Mutating a minibinder against a putative lumazine-binding protein

The binder covers a patch on a putative lumazine-binding protein from Burkholderiales, made up of a helix, neighbouring strands and nearby loops. The helix presents acidic, polar and aromatic side chains, while the strands and loops mix serines with hydrophobic and charged residues.

Target sequence: MSFNKNINSIADYEEVKTVIEKGYLKGAIEGNFDLVMTTFHPDATMYGYSEGSLTSGSIRNLADYIEQFGPSKNMTTRIDVLSMTPTTATVRIELENAACGKNYTDYHQLIKLDGKWKVVSKLFHMYD

Starting binder, 64 residues: SKEEQKAEILEKIDRATKAFAKFMARVASSKDPNSPETQQKVRLRARMFFDYVELLISEYEALQ

Computed backbone of the complex, before any changes:
């Protein structure tokens, strides 16, 4: 087994970005929660402040967000893979102009499970 | 255009209102609608809804 402290393989790096792009980000842009969930482990959690109140608990809170605000059709994003091991990844995502009109920074923790990358934790900051 | 922006705001208000009604219907049909945990979720969702609609109304009025 080979451990690359910077990047394990180009394929793993690209797969982590793709899982986030094709599920979470595409789903948010289209207002499609089922697509969003393809990025996430079903037991995934999320934490962050919204209007001074802590959002905490299940990633399924994103269903309520999408129901209330609709598709983030004009949102632009940037993904930065901060660290990887053969089985874990830490990713920062910049999101501008989400459906609610706010900008966000996300930190996602991923695990490789049965050969597939899934997000198990989302931590976010909502900018004013 | 102004007319397109006004129409988009009205659509957002309609979406948010329908979403809030659906949320309240789910609470009413849940197994534990009166639990402290459920009622706290109701209060937070209501605050988010009314604050959002208030913002949208303000934006609509600014286009008049």
């Amino acid at each position: 087994m080979s451990f690359n402290k910077n990047i394990n393989s180009i394929a793993d790096y690209e797969e982590v970005k793709t899982v986030i792009e094709k599920g979470y980000l595409k789903g948010a842009i289209e207002g499609n929660f089922d697509l969003v969930m393809t990025t996430f482990h079903p037991d995934a959690t999320m934490y962050g402040y919204s209007e001074g109140s802590l959002t905490s608990g299940s990633i399924r809170n994103l269903a309520d967000y999408i129901e209330q605000f609709g598709p983030s059709k004009n949102m632009t994003t940037r993904i930065d893979v901060l660290s990887m091991t053969p089985t874990t990844a830490t990713v920062r995502i910049e999101l501008e102009n989400a459906a609610c009109g706010k900008n966000y920074t996300d930190y996602h923790q991923l695990i490789k499970l049965d050969g597939k990358w899934k997000v198990v934790s989302k931590l976010f900051h909502m900018y004013d | 255009s102004k007319e397109e922006q006004k129409a988009e705001i009205l659509e957002k208000i309609d979406r948010a209102t329908k979403a809030f009604a659906k949320f309240m219907a789910r609470v009413a049909s849940s197994k534990d609608p009166n639990s402290p945990e459920t009622q706290q979720k109701v209060r937070l969702r209501a605050r988010m809804f009314f604050d959002y609609v208030e913002l949208l109304i303000s934006e609509y009025e600014a286009l008049q």

All structures and binding outcomes here come from computer models of the complex, not from measurement. Each variant is compared with the reference, the best design so far, and every mutation is in the binder. At the outset, binder helices 1 and 2 both meet the target helix, with Arg26 and Arg45 forming salt bridges to target Asp64 and Glu67.

1. What do p.Arg15Lys and p.Ala19Ser do together in helix 1? Result: Predicted affinity falls. In the reference, Arg15 lies against target Gln68, Phe69 and Gly70, and Ala19 against target Glu67 and Gln68. Lysine keeps the charge without the broad guanidinium group, and serine makes a close contact more polar. The variant cannot be placed reliably, so neither mutation can be singled out. The starting design remains the reference.

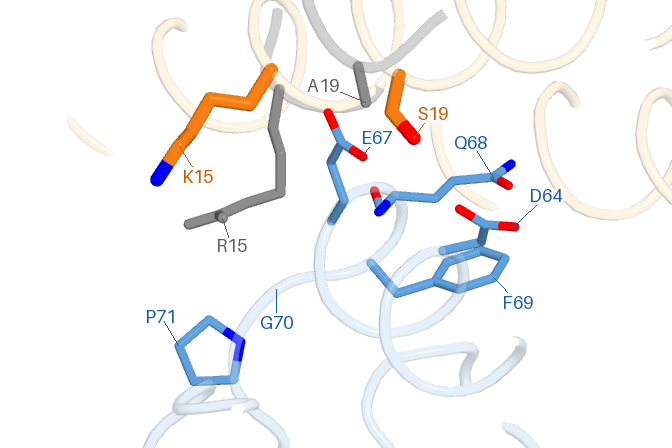
Mutations p.Arg15Lys and p.Ala19Ser near target Glu67, Gln68, Phe69 and Gly70, with old side chains gray, new ones orange and target residues blue. Only one of the repeated predictions is pictured each time, with dashes for its possible hydrogen bonds; the text goes by what most predictions agree on, which may be fewer bonds.

2. How does p.Leu44Ala, in helix 2, affect binding? Result: A predicted gain, and Ala44 is kept. Leu44 only grazes target Ser53, while alanine sits lightly by target Ser50, Glu51 and Ser53. Binder Met48 now reaches target Glu51 and Cys100, and Lys22 replaces Arg26 as the partner of target Glu67. Removing bulk probably lets the helix settle closer.

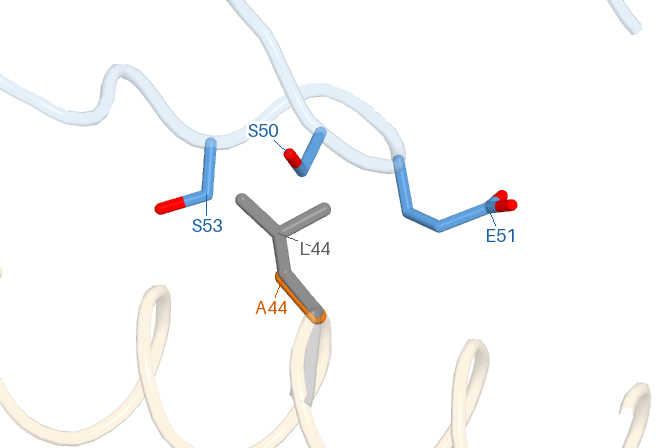
Mutation p.Leu44Ala beside target Ser50, Glu51 and Ser53, with the old binder overlaid on the new pose.

3. What follows from p.Lys41Asn in helix 2? Result: It is predicted to impair binding and is not retained. Lys41 makes only marginal contact with target Ser53, yet the shorter, neutral asparagine leaves the binding geometry uncertain. The contacts do not explain the loss.

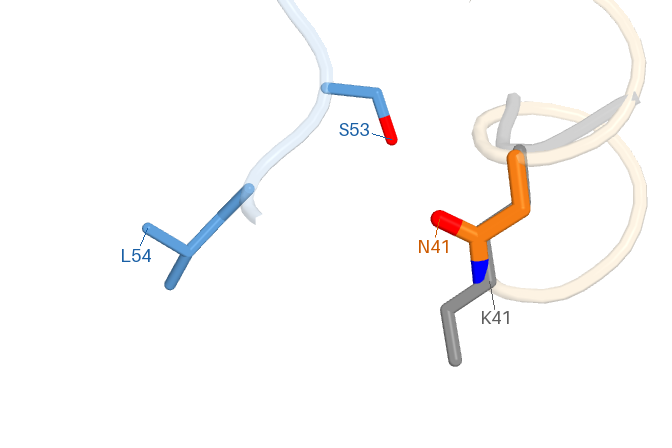
Mutation p.Lys41Asn near target Ser53 and Leu54, with the variant overlaid on the earlier pose.

4. How does the combination of p.Ala19Val, p.Lys41Glu and p.Phe49Tyr fare? Result: A large predicted loss, so the reference stands. Ala19 fits against target Glu67 and Gln68, whereas Lys41 and Phe49, in helix 2, merely brush target Ser53 and Gln68, respectively. No dependable arrangement emerges. Valine may crowd the target helix, but the charge reversal or the added hydroxyl could also be responsible.

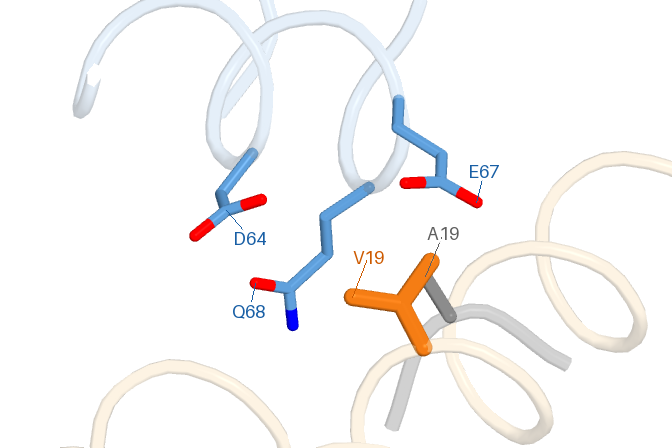
Mutation p.Ala19Val with target Asp64, Glu67 and Gln68.

5. What happens with p.Gln40Asp and p.Tyr52Ala, both in helix 2? Result: Predicted affinity falls sharply, and both are discarded. Gln40 had hydrogen-bonded to the backbone of target Gly52, and binder Tyr52 had covered target Phe69 and Cys100. Aspartate's side chain cannot donate that bond, and alanine cannot replace a ring. Either could account for the poorly defined complex.

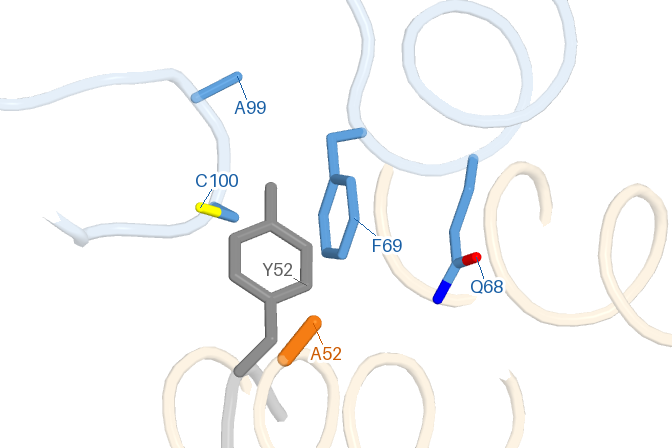
Mutation p.Tyr52Ala near target Phe69, Ala99 and Cys100.

6. What if p.Lys41Asn is paired with p.Arg47Gly in helix 2? Result: The pair is predicted to improve binding and enters the reference. Asn41 hydrogen-bonds to the backbone and side chain of target Ser56, where lysine only skimmed target Ser53. Gly47 gives up most of arginine's contact with target Glu51. Binder Arg45 bridges to target Asp64, and Met48 shifts from target Glu51 to Ser50, while Arg15 leaves target Gly70. Comparison with variant 3 shows that Gly47 makes the difference when Asn41 is present, perhaps by letting the helix reposition.

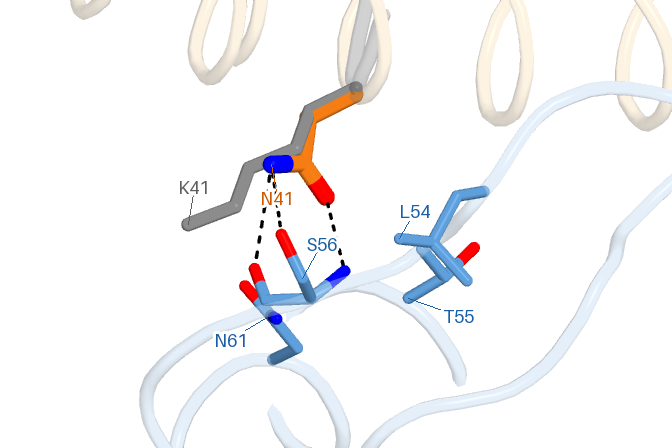
Mutation p.Lys41Asn with target Thr55, Ser56 and Asn61, the old binder overlaid on the new pose.

7. What is the effect of p.Arg15Trp with p.Arg43Lys? Result: The predicted loss is large, and neither is carried forward. Both arginines are peripheral, Arg15 in helix 1 near target Glu67 and Gln68, and Arg43 in helix 2 near target Ser53. The variant has no trustworthy placement, and such faint contacts do not reveal why.

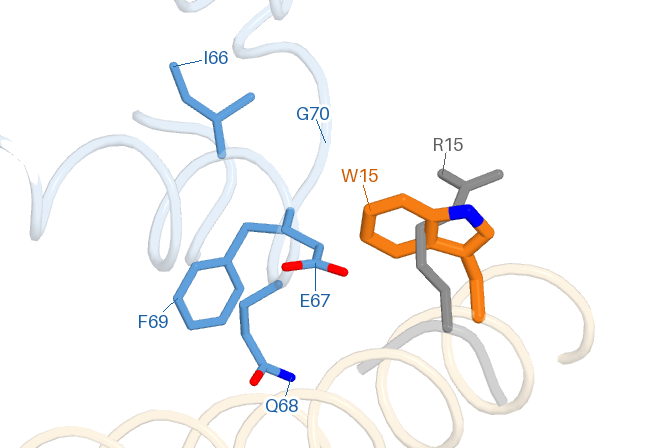
Mutation p.Arg15Trp beside target Glu67, Gln68, Phe69 and Gly70.

8. What does p.Lys22Tyr do in helix 1? Result: Predicted affinity drops steeply, and Lys22 stays. Lysine lies along target Glu67 and forms a salt bridge with it, whereas tyrosine finds no lasting partner. This position appears to need a flexible, positive side chain.

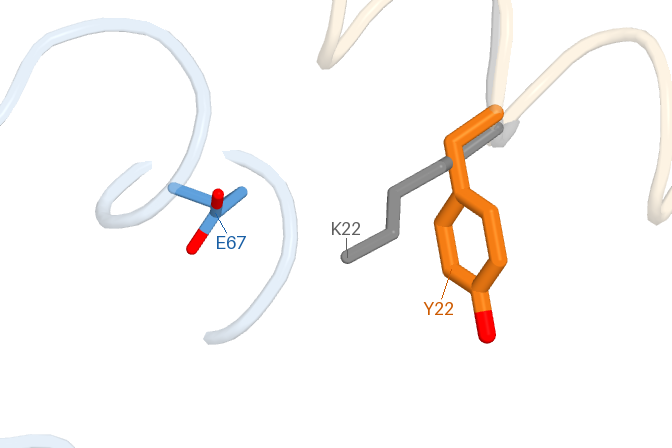
Mutation p.Lys22Tyr opposite target Glu67.

9. How do p.Phe49Asn and p.Tyr52Asn act together in helix 2? Result: They are predicted to impair binding severely, leaving the reference unchanged. Phe49 had rested on target Gln68, and Tyr52 on target Phe69 and Cys100. With small amides replacing both rings, the model cannot settle on a binding mode. Lost nonpolar surface is a likely cause, consistent with variant 5, though neither variant isolates Tyr52.

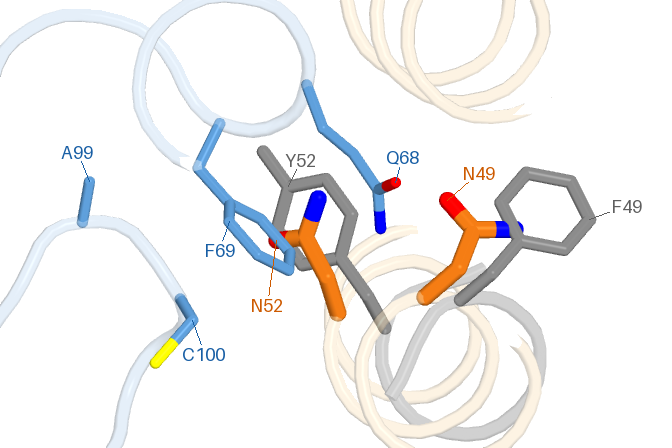
Mutations p.Phe49Asn and p.Tyr52Asn near target Gln68, Phe69 and Cys100, with the variant overlaid on the earlier pose.

10. What comes of p.Gln40Gly, p.Phe49Leu and p.Leu55Met, all in helix 2? Result: Predicted affinity rises, and all three are adopted. Flexible Met55 reaches target Gly101, where leucine had no stable contact. Gly40 remains at the fringe of target Ser53 and Leu54, and Leu49 meets target Gln68 more lightly than phenylalanine did. Binder Ala16 gains contact with target Gln68, and Glu37 with target Ser56, although Asn41 keeps only its bond to that serine's backbone. The credit cannot be divided among the mutations.

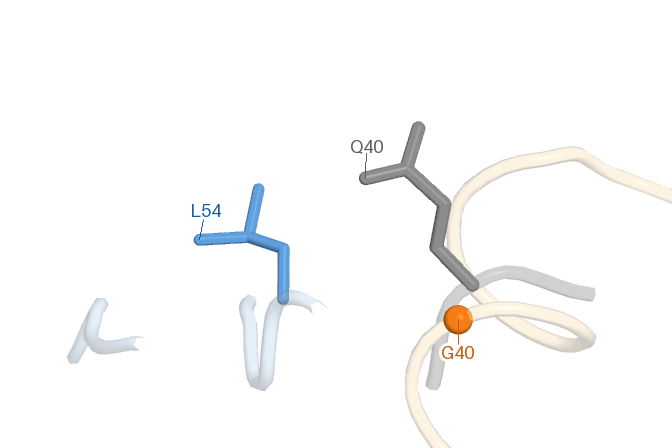
Mutation p.Gln40Gly near target Leu54.

11. How does p.Met48Arg, in helix 2, change binding? Result: A large predicted loss, so Met48 is retained. Methionine nestles among target Ser50, Tyr65, Phe69, Cys100 and Met126. Arginine hydrogen-bonds to Ser50 and still meets Phe69 and Met126, but loses Tyr65 and Cys100. The new bond probably cannot repay the cost of putting a charge in this largely hydrophobic pocket.

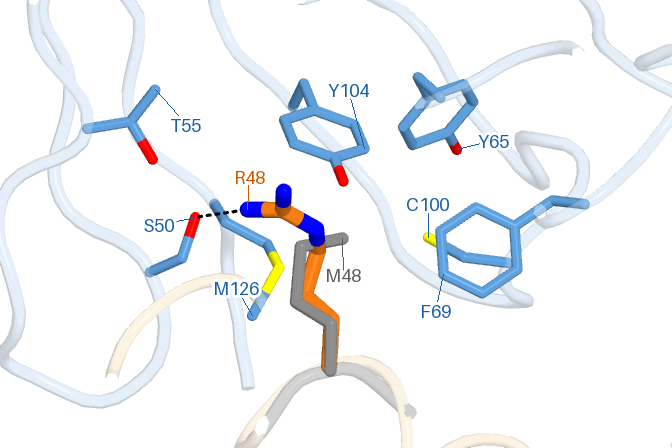
Mutation p.Met48Arg among target Ser50, Tyr65, Phe69, Cys100 and Met126.

12. What does p.Arg15Trp do on its own? Result: Predicted affinity is essentially unchanged, and the reference keeps Arg15. A hydrogen bond to the backbone of target Phe69 gives way to one with the backbone of target Glu67. Binder Arg26 takes over the Glu67 salt bridge from Lys22, Phe23 gains contact with target Asp64, and Ala16 loses target Gln68. These exchanges seem to cancel, so the loss in variant 7 may reflect Lys43 or the earlier background.

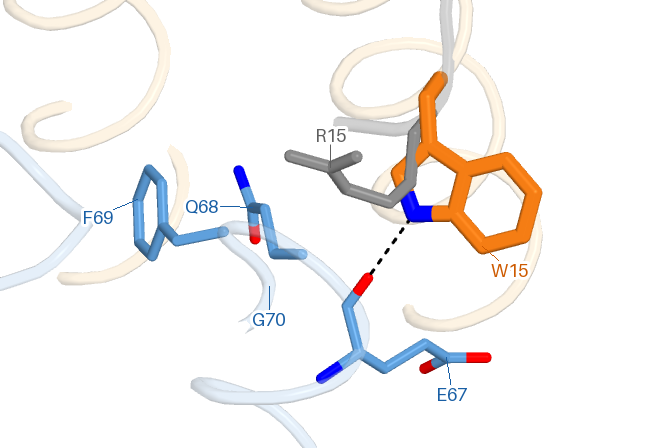
Mutation p.Arg15Trp alongside target Glu67, Gln68 and Phe69.

13. What happens when p.Ala19Gln accompanies p.Phe20Thr in helix 1? Result: Binding is predicted to be much weaker, and both are dropped. Ala19 had sat snugly against target Glu67 and Gln68, with Phe20 just reaching Gln68. The variant's position on the target is unresolved. Glutamine may be too large, or losing the ring may loosen the binder's own core. Every replacement of Ala19 accompanies a predicted loss, but none is tested alone.

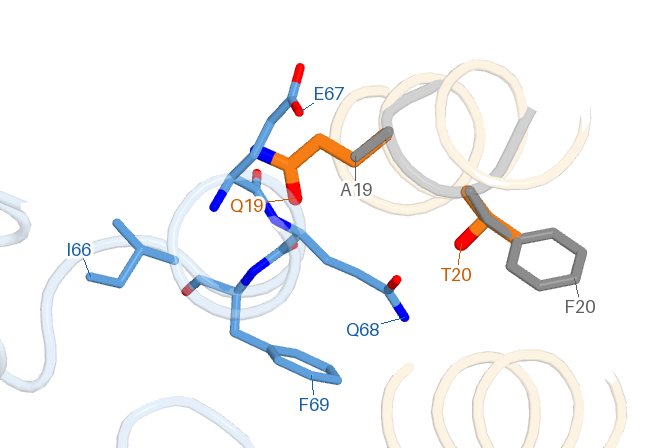
Mutations p.Ala19Gln and p.Phe20Thr near target Glu67 and Gln68, with the variant overlaid on the earlier pose.

14. How do p.Gly40Gln and p.Asn41His fare in helix 2? Result: Predicted affinity falls a long way, and the reference holds. Gln40, like glycine, hardly engages target Ser53 and Leu54. His41 leans on target Asn61 instead of bonding to the backbone of target Ser56, and binder Glu37 also loses Ser56. Release of this strand plausibly explains the loss, though the mutations are not separated.

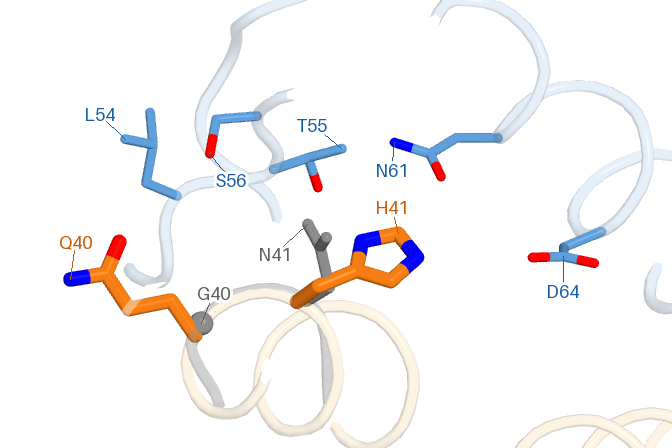
Mutations p.Gly40Gln and p.Asn41His near target Leu54, Ser56 and Asn61.

15. What is the effect of p.Phe23Tyr in helix 1? Result: No appreciable change is predicted, and Phe23 remains. Either ring only skims target Asp64, and the added hydroxyl finds no partner on the target.

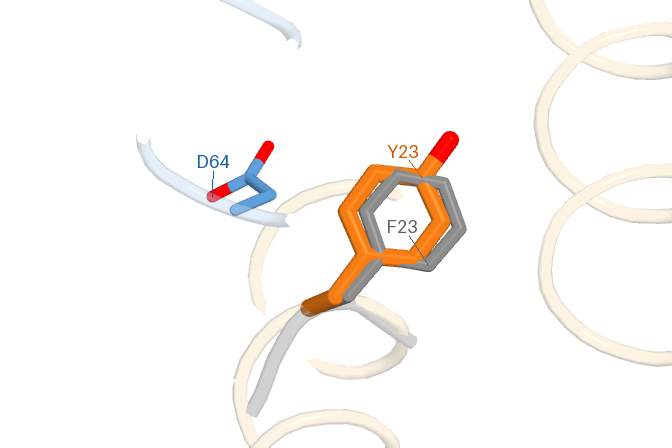
Mutation p.Phe23Tyr beside target Asp64.

16. What follows from p.Ala16Lys in helix 1? Result: The mutation is predicted to impair binding greatly and is set aside. Alanine's close fit against target Gln68 is replaced by a hydrogen bond from the binder backbone. Binder Ala19 and Lys22 both lose target Glu67, and Met55 loses target Gly101. The long side chain seems to displace the binder.

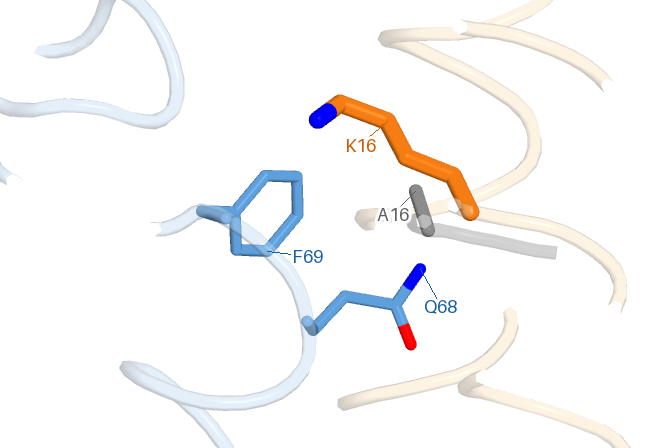
Mutation p.Ala16Lys near target Gln68 and Phe69.

17. How does p.Lys22Tyr behave in the present reference? Result: A large predicted loss, so lysine is kept. As in variant 8, the salt bridge to target Glu67 disappears and tyrosine makes no consistent contact. Binder Met55 also slips off target Gly101. Agreement across two backgrounds supports a role for this charge pair.

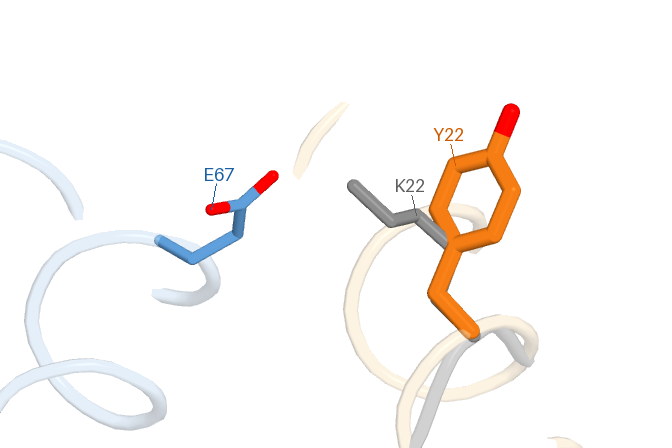
Mutation p.Lys22Tyr near target Glu67.

18. What do p.Arg15Leu and p.Glu37Leu do together? Result: Predicted affinity falls heavily, and neither is adopted. Leucine cannot supply Arg15's hydrogen bond to the backbone of target Phe69, and only brushes target Glu67 and Gln68. In helix 2, Leu37 largely loses glutamate's contact with target Ser56. Both sites may prefer side chains able to hydrogen-bond, but their contributions cannot be told apart.

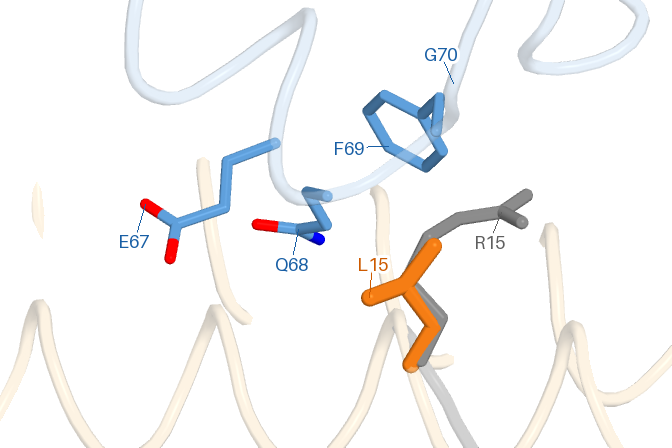
Mutation p.Arg15Leu beside target Glu67, Gln68 and Phe69.

19. How does p.Arg45Leu, in helix 2, affect binding? Result: It is predicted to improve binding and becomes the reference. Arginine's salt bridge and contact with target Asp64 are lost. Leu45 instead lies against target Gln68 and hydrogen-bonds to it through the binder backbone. Binder Leu49 also closes on Gln68, and Phe23 on target Asp64. A tighter fit along the target helix apparently outweighs the charge pair.

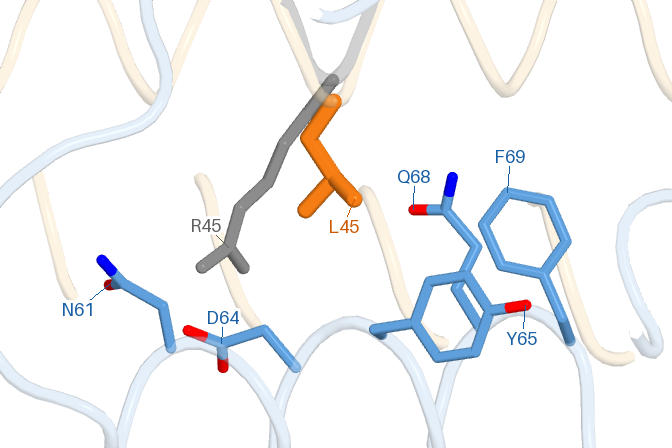
Mutation p.Arg45Leu among target Asp64, Tyr65, Gln68 and Phe69.

The best design is variant 19, with a confidently modelled interface and a large predicted gain over the start. It carries p.Gln40Gly, p.Lys41Asn, p.Leu44Ala, p.Arg45Leu, p.Arg47Gly, p.Phe49Leu and p.Leu55Met, all in helix 2.

Final sequence: SKEEQKAEILEKIDRATKAFAKFMARVASSKDPNSPETQGNVRALAGMLFDYVEMLISEYEALQ

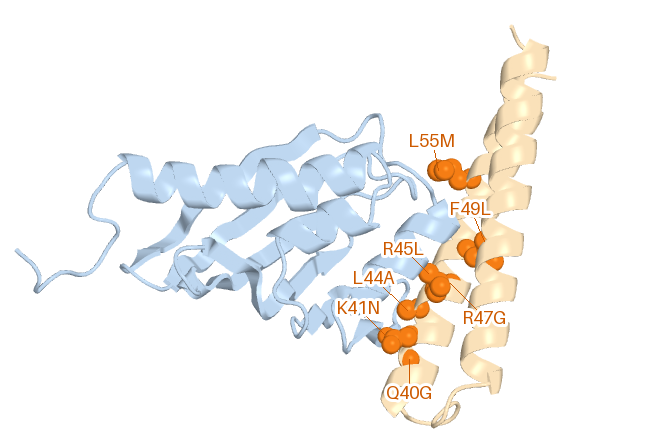
The final complex, with the target pale blue, the binder pale orange and side chains that differ from the start as orange spheres.

The predictions favor a hydrophobic center, with binder Met48 in the pocket around target Tyr65, Phe69, Cys100 and Met126, and a ring at binder position 52 covering Phe69 and Cys100. Target Gln68 is best surrounded by small Ala16 and Ala19 and aliphatic Leu45 and Leu49. The acidic side of the target helix suits positive partners, Lys22 for target Glu67 and Arg26 for target Asp64, with Phe23 alongside. Toward the strands, the models favor small Ala44, Glu37 against target Ser56, and Asn41 bonding to that serine's backbone, provided Gly47 accompanies it. Binder Asp51 pairs with target Lys102, despite the like charge of nearby target Glu51.

The clearest things to avoid are arginine at binder position 48, lysine at 16 and tyrosine at 22. On weaker evidence from combined mutations, the predictions also disfavor enlarging Ala19, shrinking Tyr52 and disturbing the contacts with target Ser56.